The target is a bacterial protein of the PD-(D/E)XK nuclease superfamily, possibly a single domain of it.

Target sequence: MVAASGVKVQSEVLTSRGRIDLVVMTAHTTWIMEFKCGQSAEAGLRQIYEKGYADRYRGLGKKLMLMGIGFDSGKRCVSGWRMEATNDGNGHK

The binding site is a largely hydrophobic surface of β-strands, bordered by loops that carry charged residues. The binder is a 75-residue miniprotein.

Starting binder sequence: EPLFRFRYDGDPGTRQGRLVRRHEAALIILFRRAGRPPARLEAILDELYARAERESPAEALRFFARVIARYLDPQ

Folding the sequences together gives this model.
Amino acid sequence: MVAASGVKVQSEVLTSRGRIDLVVMTAHTTWIMEFKCGQSAEAGLRQIYEKGYADRYRGLGKKLMLMGIGFDSGKRCVSGWRMEATNDGNGHK
Amino acid sequence: EPLFRFRYDGDPGTRQGRLVRRHEAALIILFRRAGRPPARLEAILDELYARAERESPAEALRFFARVIARYLDPQ
């Protein structure tokens, strides 16, 4: 991973706890995304937390954003999304 | 307003079709969050689909990466 030098987009990233649907890394932010067909955006976000997908992206000096995205197959649309910062942005003192 | 229909009309039952659809969703969400002009997004989506149709879904995904670098990593 080349976090400091540019943008990287990875799909279906394999981890010991599962497979991350999409990771988008910019110079300033890492986005971890889970897409749920027929389920809520909250379910996607919950999976990111439960599988610990963010753990491998902590401590890189970047903002870390988690996103769950719901798809509606019948309407061929995004049904909703939710995003949360993980507070890996150095709120510690 | 968080709802939008996919413009990609390839087969979502295939792995490549699912990947393009996911990239389309990510691109639209990130563009809107970044406040980029809607007309620019429309032109980018048109090019994404043209590459998926003319060349391959894999070329469309490579184009997505270039778009992210150009428009979503400015400063």

The binder's N-terminal loop runs along target residues Arg76 to Ser79. Its helix 1 lies across the target's Phe71, Met33 and Trp81, and its helix 3 rests on target Val7 and Val9. All structures and effects on binding described here are computed, not measured. Each variant is made from, and compared with, the working design, meaning the best one so far.

## Variant 1

With R22S+L30M, computed binding goes down sharply. In helix 1, binder Arg22 forms a salt bridge with target Asp21 and lies against target Phe35 and Phe71, whereas the short serine reaches only Phe35. Binder Met30 keeps leucine's contact with target Trp31 but loses target Met33. Either loss could contribute.

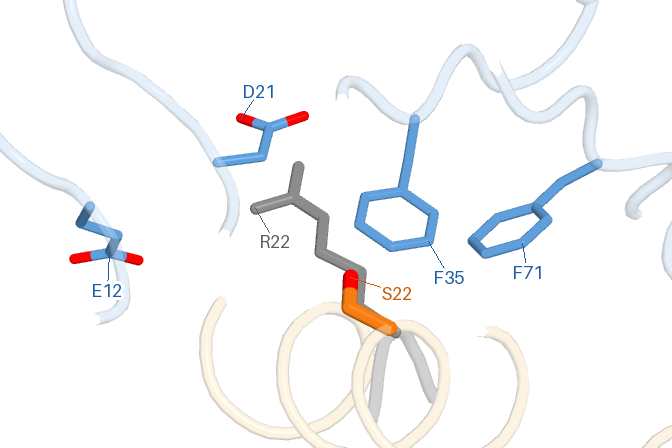
R22S near target Glu12, Asp21, Phe35 and Phe71, with the old side chain gray, the new one orange and target residues blue. Here and below, any dashes link polar atoms that lie close in one sampled model; the description keeps to bonds found in a majority of the models.

## Variant 2

R15N+R33F lowers computed binding. Binder Asn15 cannot keep arginine's salt bridge to target Glu12. Further along helix 1, Phe33 still meets target Met83 but trades target Trp31 for Met65. Helix 3 gains contacts while helix 1 loses others, apparently an unfavorable exchange.

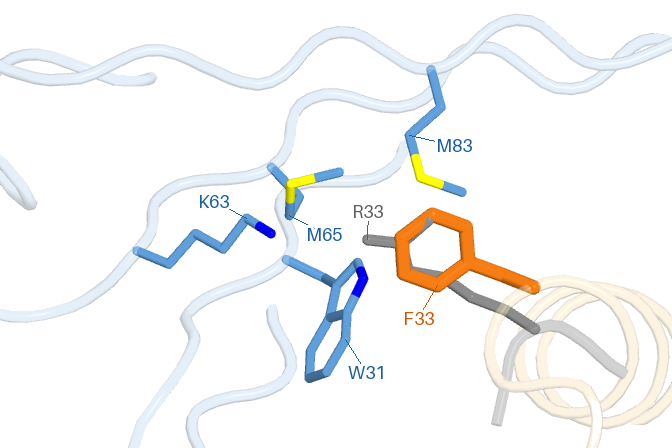
R33F among target Trp31, Lys63, Met65 and Met83.

## Variant 3

For R15N+I29W, computed binding falls steeply, and the binder can no longer be placed reliably. Binder Ile29, in helix 1, normally nestles among target Met67, Ile69 and Trp81. Tryptophan may be too bulky there, although the arginine that pairs with target Glu12 is also gone.

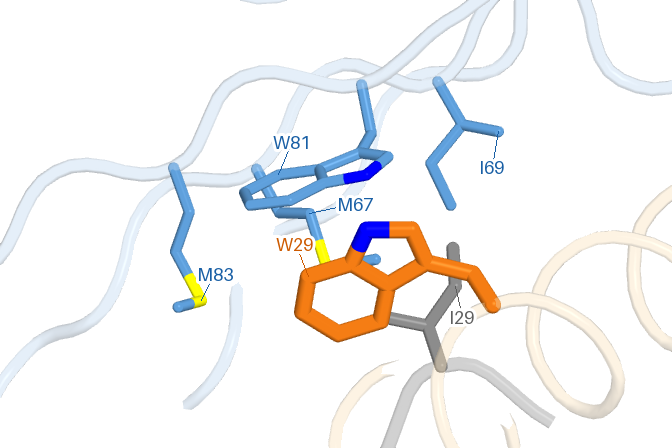
I29W with target Met67, Ile69, Trp81 and Met83.

## Variant 4

A25N+R33Q sends computed binding far down. The predicted complex is too uncertain to read, so only the old contacts offer clues. Binder Ala25 sits against target Phe71, where a larger, polar asparagine may fit poorly. Glutamine may also cover target Trp31 and Met83 less well than the longer binder Arg33.

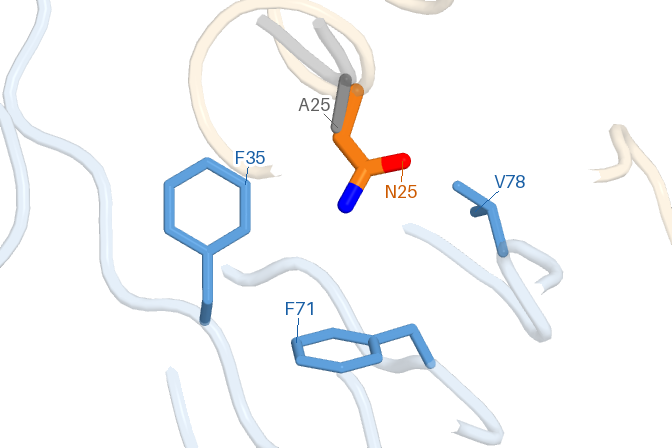
A25N beside target Phe35, Phe71 and Val78.

## Variant 5

Y8D+A65F also brings a large drop in computed binding, leaving no dependable structure. Binder Tyr8 hydrogen-bonds to target Arg76 through its backbone, which aspartate could do in principle. Binder Ala65, in helix 3, only grazes target Val9, and a phenylalanine there might push the helix away.

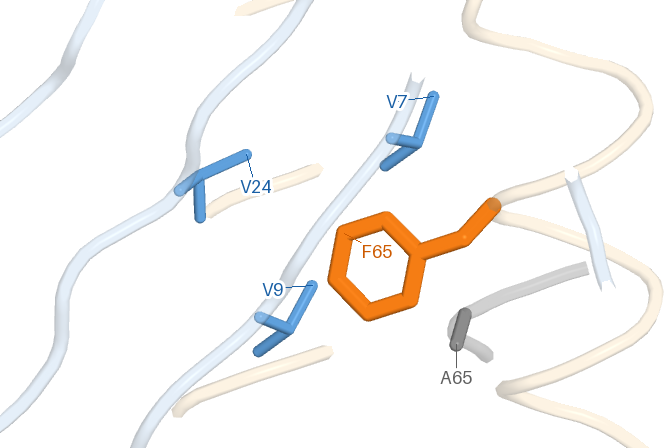
A65F near target Val7, Val9 and Val24.

## Variant 6

With P2E+R22L, computed binding goes down a long way, and the binder's position becomes uncertain. Binder Pro2 has only a marginal contact with target Val78 to lose. Leucine at binder position 22 lacks arginine's reach and polar tip, plausibly a poor match for the neighboring target Asp21.

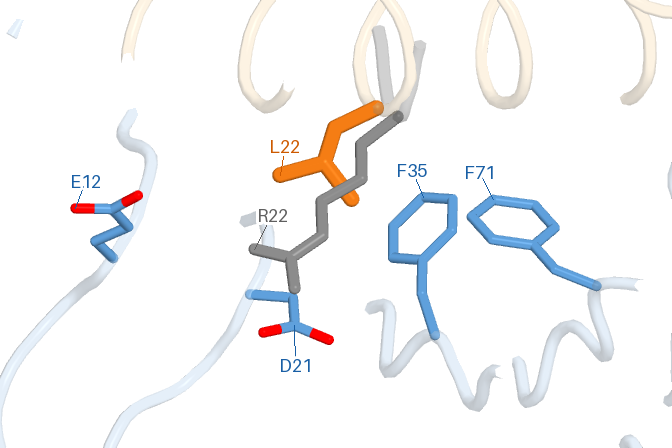
R22L with target Glu12, Asp21, Phe35 and Phe71.

## Variant 7

D9H+R22Q leaves computed binding about level, and the working design stays. Binder His9, like the aspartate before it, merely brushes target Arg76. Binder Gln22 gives up the salt bridge to target Asp21 yet keeps both target Phe35 and Phe71. Set beside serine and leucine, this suggests that a long side chain with a polar end matters more here than charge.

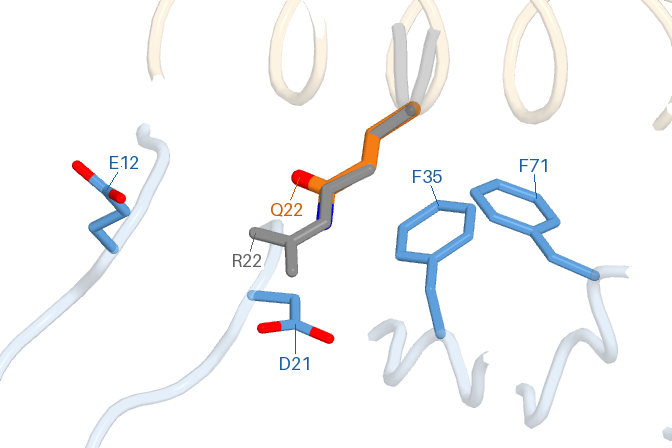
R22Q near target Asp21, Phe35 and Phe71.

## Variant 8

After F4L+I29M, computed binding is far lower, with no trustworthy placement of the binder. Binder Phe4 normally holds target Val78 through packing and a backbone hydrogen bond. At binder position 29, flexible methionine may fill the hydrophobic patch less snugly than branched isoleucine, but this variant cannot separate the changes.

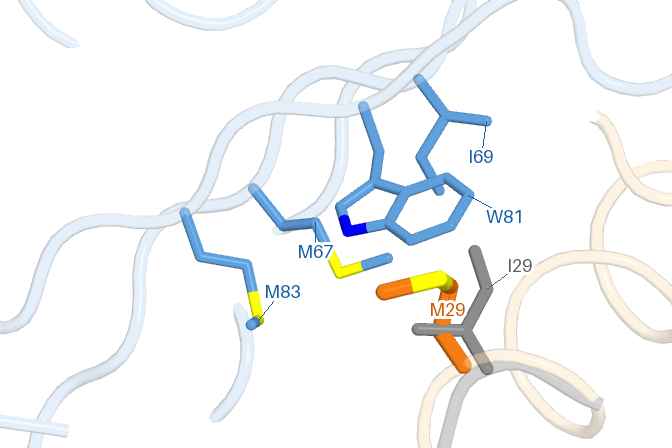
I29M among target Met67, Ile69, Trp81 and Met83.

## Variant 9

With E1Q+F6L, computed binding goes up, and both changes enter the working design. Binder position 1 has no stable contact before or after. Binder Leu6 keeps the backbone hydrogen bond to target Arg76 and the packing against target Phe71, Arg76 and Val78, though it loses Cys77. Binder Asp9 now meets target Arg76, and binder Gln75 meets target His28. The smaller hydrophobic residue may let the loop settle better, though removing the glutamate's charge could also help.

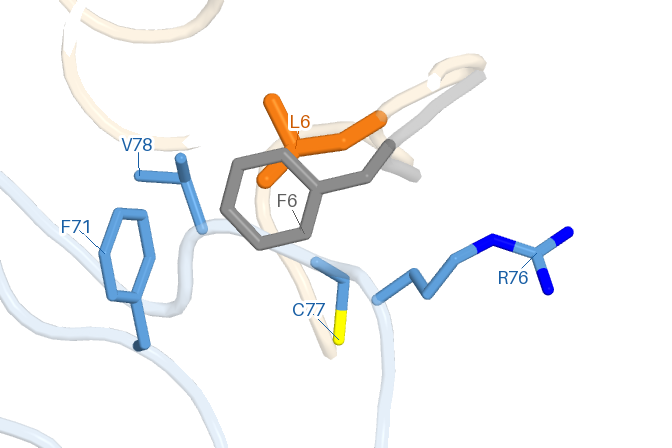
F6L beside target Phe71, Arg76, Cys77 and Val78.

## Variant 10

L6E+D73N drives computed binding down sharply. Binder Glu6 loses leucine's packing and backbone hydrogen bond, as might be expected of a charge placed on a hydrophobic surface. In the binder's C-terminal loop, Asp73 contacts target Thr26 and Ala27, whereas Asn73 bonds to the backbone of target Ser5. Both ends of the binder are thus disturbed.

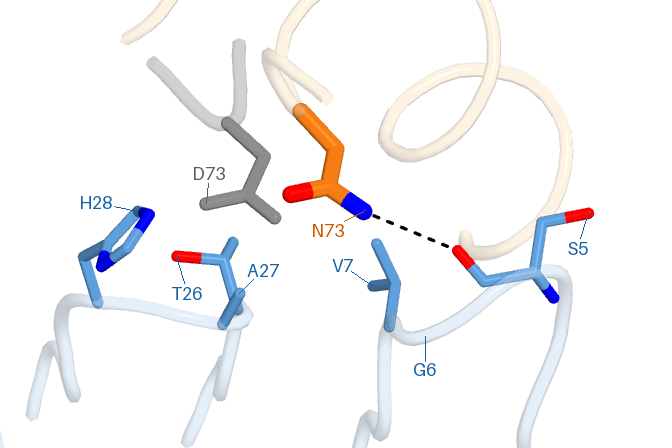
D73N near target Ser5, Thr26, Ala27 and His28.

## Variant 11

For A26L+D73Y, the fall in computed binding is large, and no reliable complex emerges. Binder Ala26 faces target Met33, where leucine could wedge helix 1 off the strands. Tyrosine may also disrupt the hydrogen bond from binder Asp73 to the backbone of target Ala27.

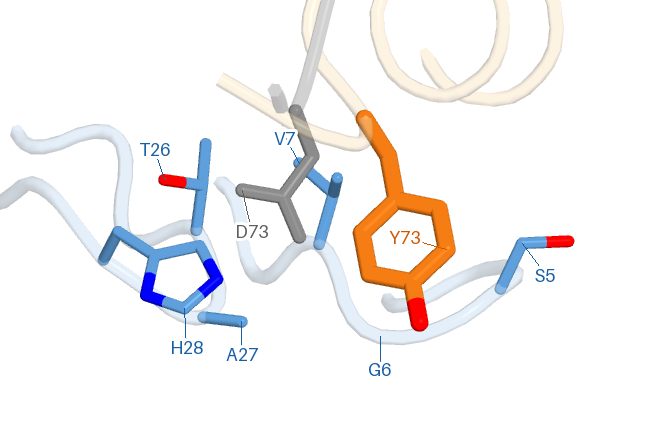
D73Y with target Val7, Thr26, Ala27 and His28.

## Variant 12

R5Q+A25G takes computed binding down. Binder Gln5 forms hydrogen bonds to the backbone of target Lys75 and Arg76, in a loop that arginine only skims. However, binder Gly25 lacks the methyl group that rests on target Phe71, and binder Arg22 loses that ring too. Lost packing, or glycine's tendency to loosen helices, may outweigh the new bonds.

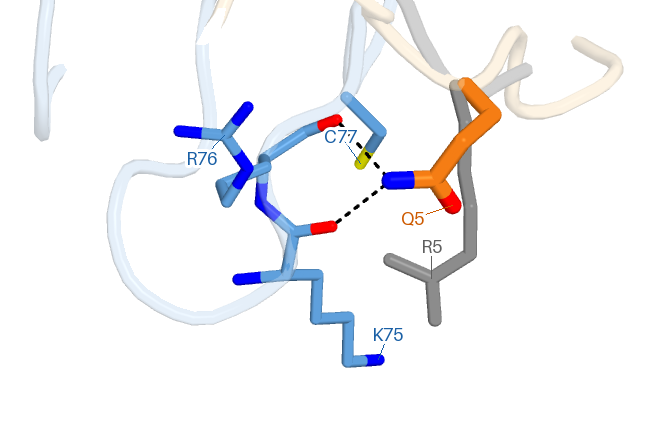
R5Q beside target Lys75, Arg76 and Cys77.

## Variant 13

With R5P+A60L, computed binding goes up greatly, and both changes join the working design. Their own contacts do not explain it: binder position 5 still only skims target Arg76 and Cys77, and position 60, in helix 3, still has no lasting contact. Elsewhere, binder Arg18 and Arg22 replace Arg15 in pairing with target Glu12, and binder Leu3 gains target Cys77. Proline may stiffen the loop in a useful shape, and leucine may stabilize the binder's fold.

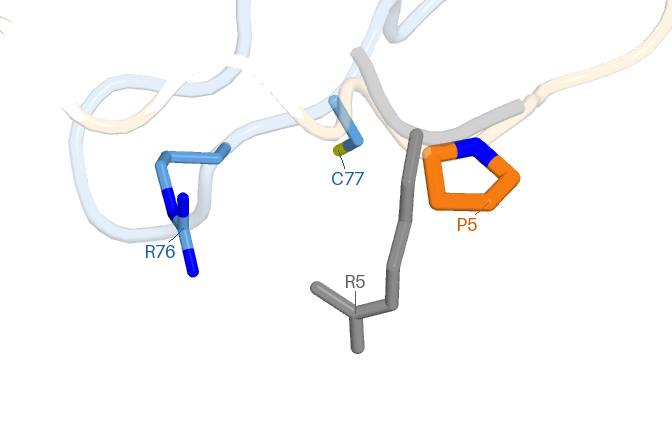
R5P next to target Arg76 and Cys77.

## Variant 14

P2V+L6E reduces computed binding. Binder Pro2 now rests on target Trp81, which valine scarcely reaches. Binder Glu6 stays in place this time, even bonding to the backbone of target Cys77, but loses leucine's contact with target Val78. Both variants with this glutamate point toward a preference for a hydrophobic residue, though neither isolates it.

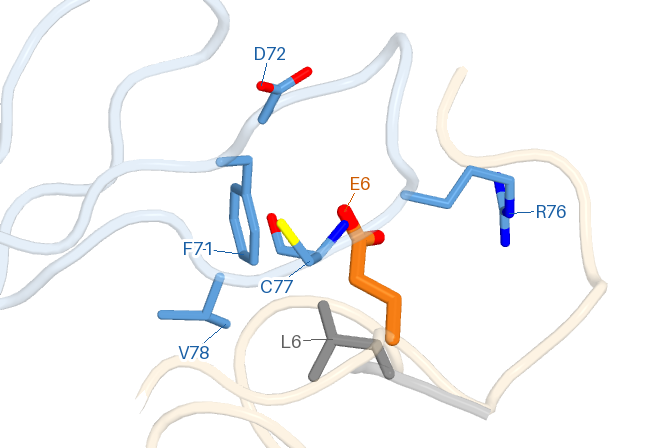
L6E among target Phe71, Arg76, Cys77 and Val78.

## Variant 15

Under F4L+L61E, computed binding is essentially unchanged, and neither change is kept. Binder Leu4 preserves the backbone bond and packing with target Val78 and adds target Trp81. In helix 3, Glu61 replaces leucine's packing on target Ser11 with hydrogen bonds and touches target Val9. The apparent tolerance of F4L makes I29M the likelier cause of the drop in variant 8.

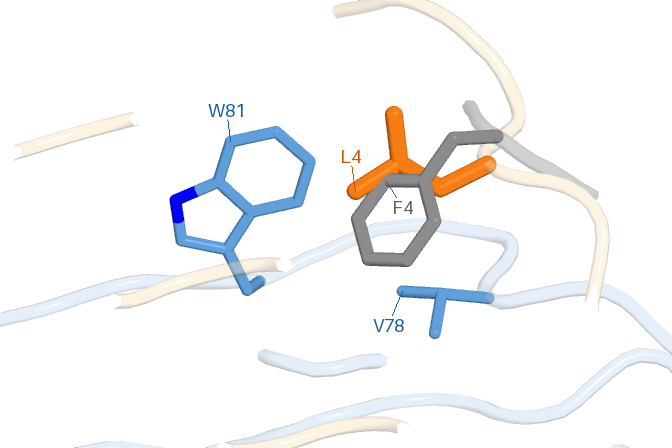
F4L with target Val78 and Trp81.

## Variant 16

With R21F+I68Y, computed binding goes down. Binder Phe21 touches target Phe71 as arginine does, but binder Arg18 loses its salt bridge to target Glu12. In helix 3, Tyr68 keeps target Val24 while shifting from Val7 to Val9. The larger ring may fit these valines less well than isoleucine.

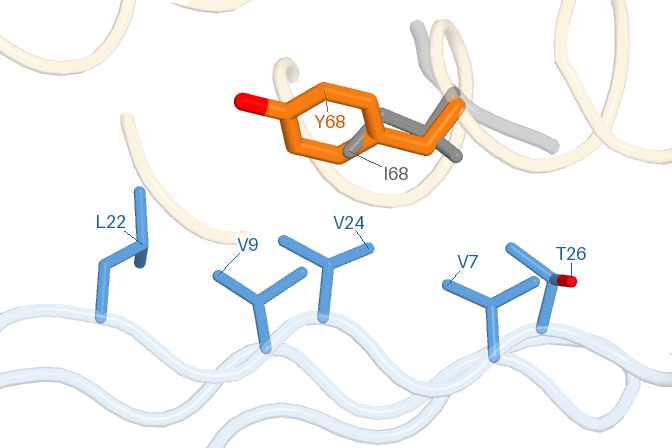
I68Y near target Val7, Val9, Leu22 and Val24.

## Variant 17

F4R+R7V makes computed binding decline. Binder Arg4 loses both the packing and the backbone bond with target Val78, and binder Val7 loses a backbone bond to target Arg76. Binder Leu3 moves onto target Val78 and Trp81, which suggests that the loop has slipped. Side-chain changes can therefore cost backbone bonds too.

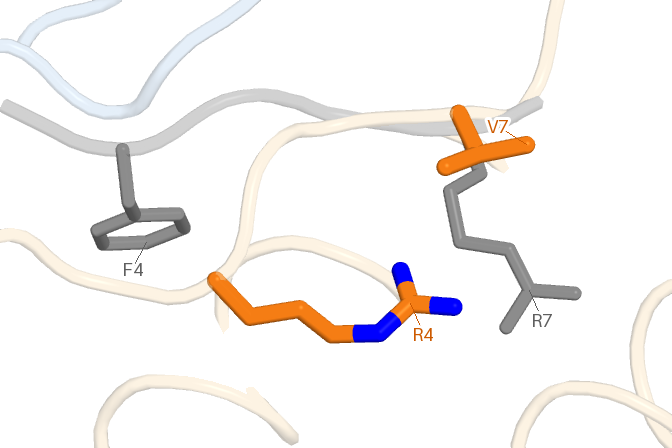
F4R+R7V, with the old binder superimposed on the new pose and no target residue near enough to draw.

## Variant 18

After F4E+H23L, computed binding holds roughly steady, and the working design is retained. Binder Glu4 maintains the backbone bond and packing with target Val78, and binder Leu23 takes over histidine's contact with target Leu22. Phenylalanine, leucine and glutamate can all hold binder position 4 in place while arginine does not, so backbone pairing seems more important than an aromatic ring.

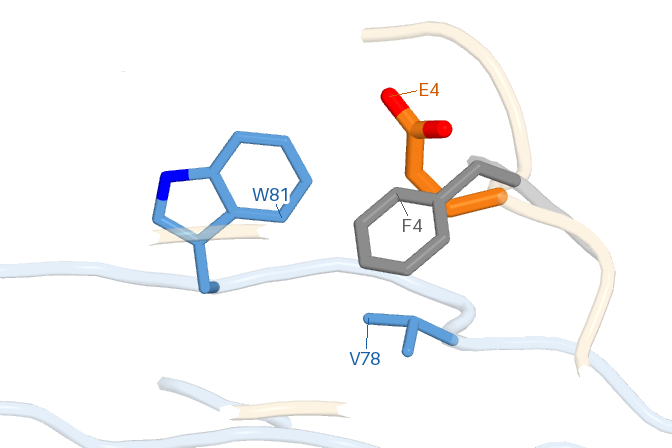
F4E beside target Val78 and Trp81.

## Variant 19

I29V+P74L moves computed binding down. Binder Val29 still touches target Met67, Ile69 and Trp81, but binder Ala25 and Ala26 leave target Phe71 and Met33 for Phe35, hinting that helix 1 shifts around the smaller residue. Binder Leu74 reaches target Trp31, where proline has no stable contact, without a net benefit.

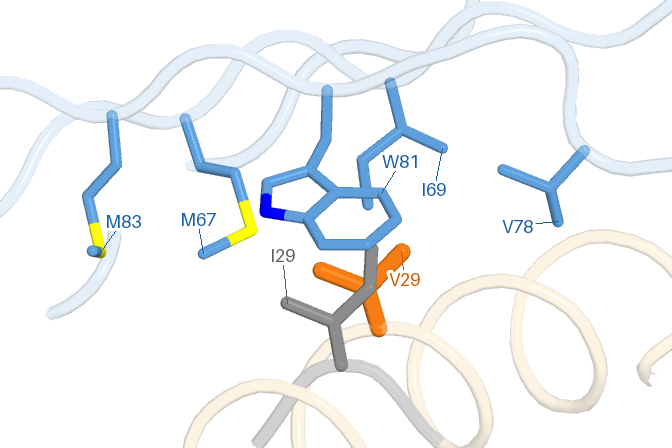
I29V with target Met67, Ile69 and Trp81.

## The resulting design

The best design is variant 13, which carries E1Q+R5P+F6L+A60L. Its computed binding is far above that of the start, and its interface is predicted with confidence.

Final binder sequence: QPLFPLRYDGDPGTRQGRLVRRHEAALIILFRRAGRPPARLEAILDELYARAERESPAELLRFFARVIARYLDPQ

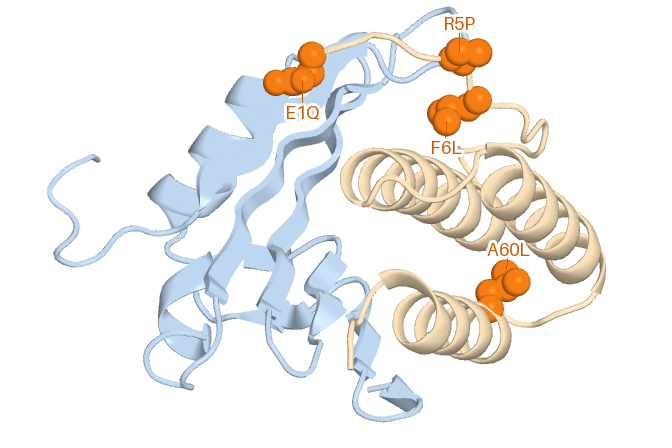
The final complex, with the target pale blue, the binder pale orange and side chains that differ from the start as orange spheres.

## What this target wants

Because the changes come in pairs, preferences at single positions are inferences. In the binder's N-terminal loop, the predictions favor backbone pairing of positions 4 and 6 with target Val78 and Arg76. Position 4 accepts several side chains, while position 6 does best with leucine. Proline at 5 is favored together with leucine at 60.

In helix 1, they favor isoleucine at 29 against target Met67, Ile69 and Trp81, alanines at 25 and 26, and a long, polar-tipped residue at 22. The best design also offers arginines to target Glu12, and lays binder Phe64 and Ile68 of helix 3 on the target's valines.

The predictions argue against resizing binder positions 25, 26 or 29, against serine or leucine at 22, glutamate at 6 and arginine at 4, and against aromatic rings at 65 or 68. New contacts elsewhere seldom appear to repay a disturbance of the paired loop or the close fit of helix 1.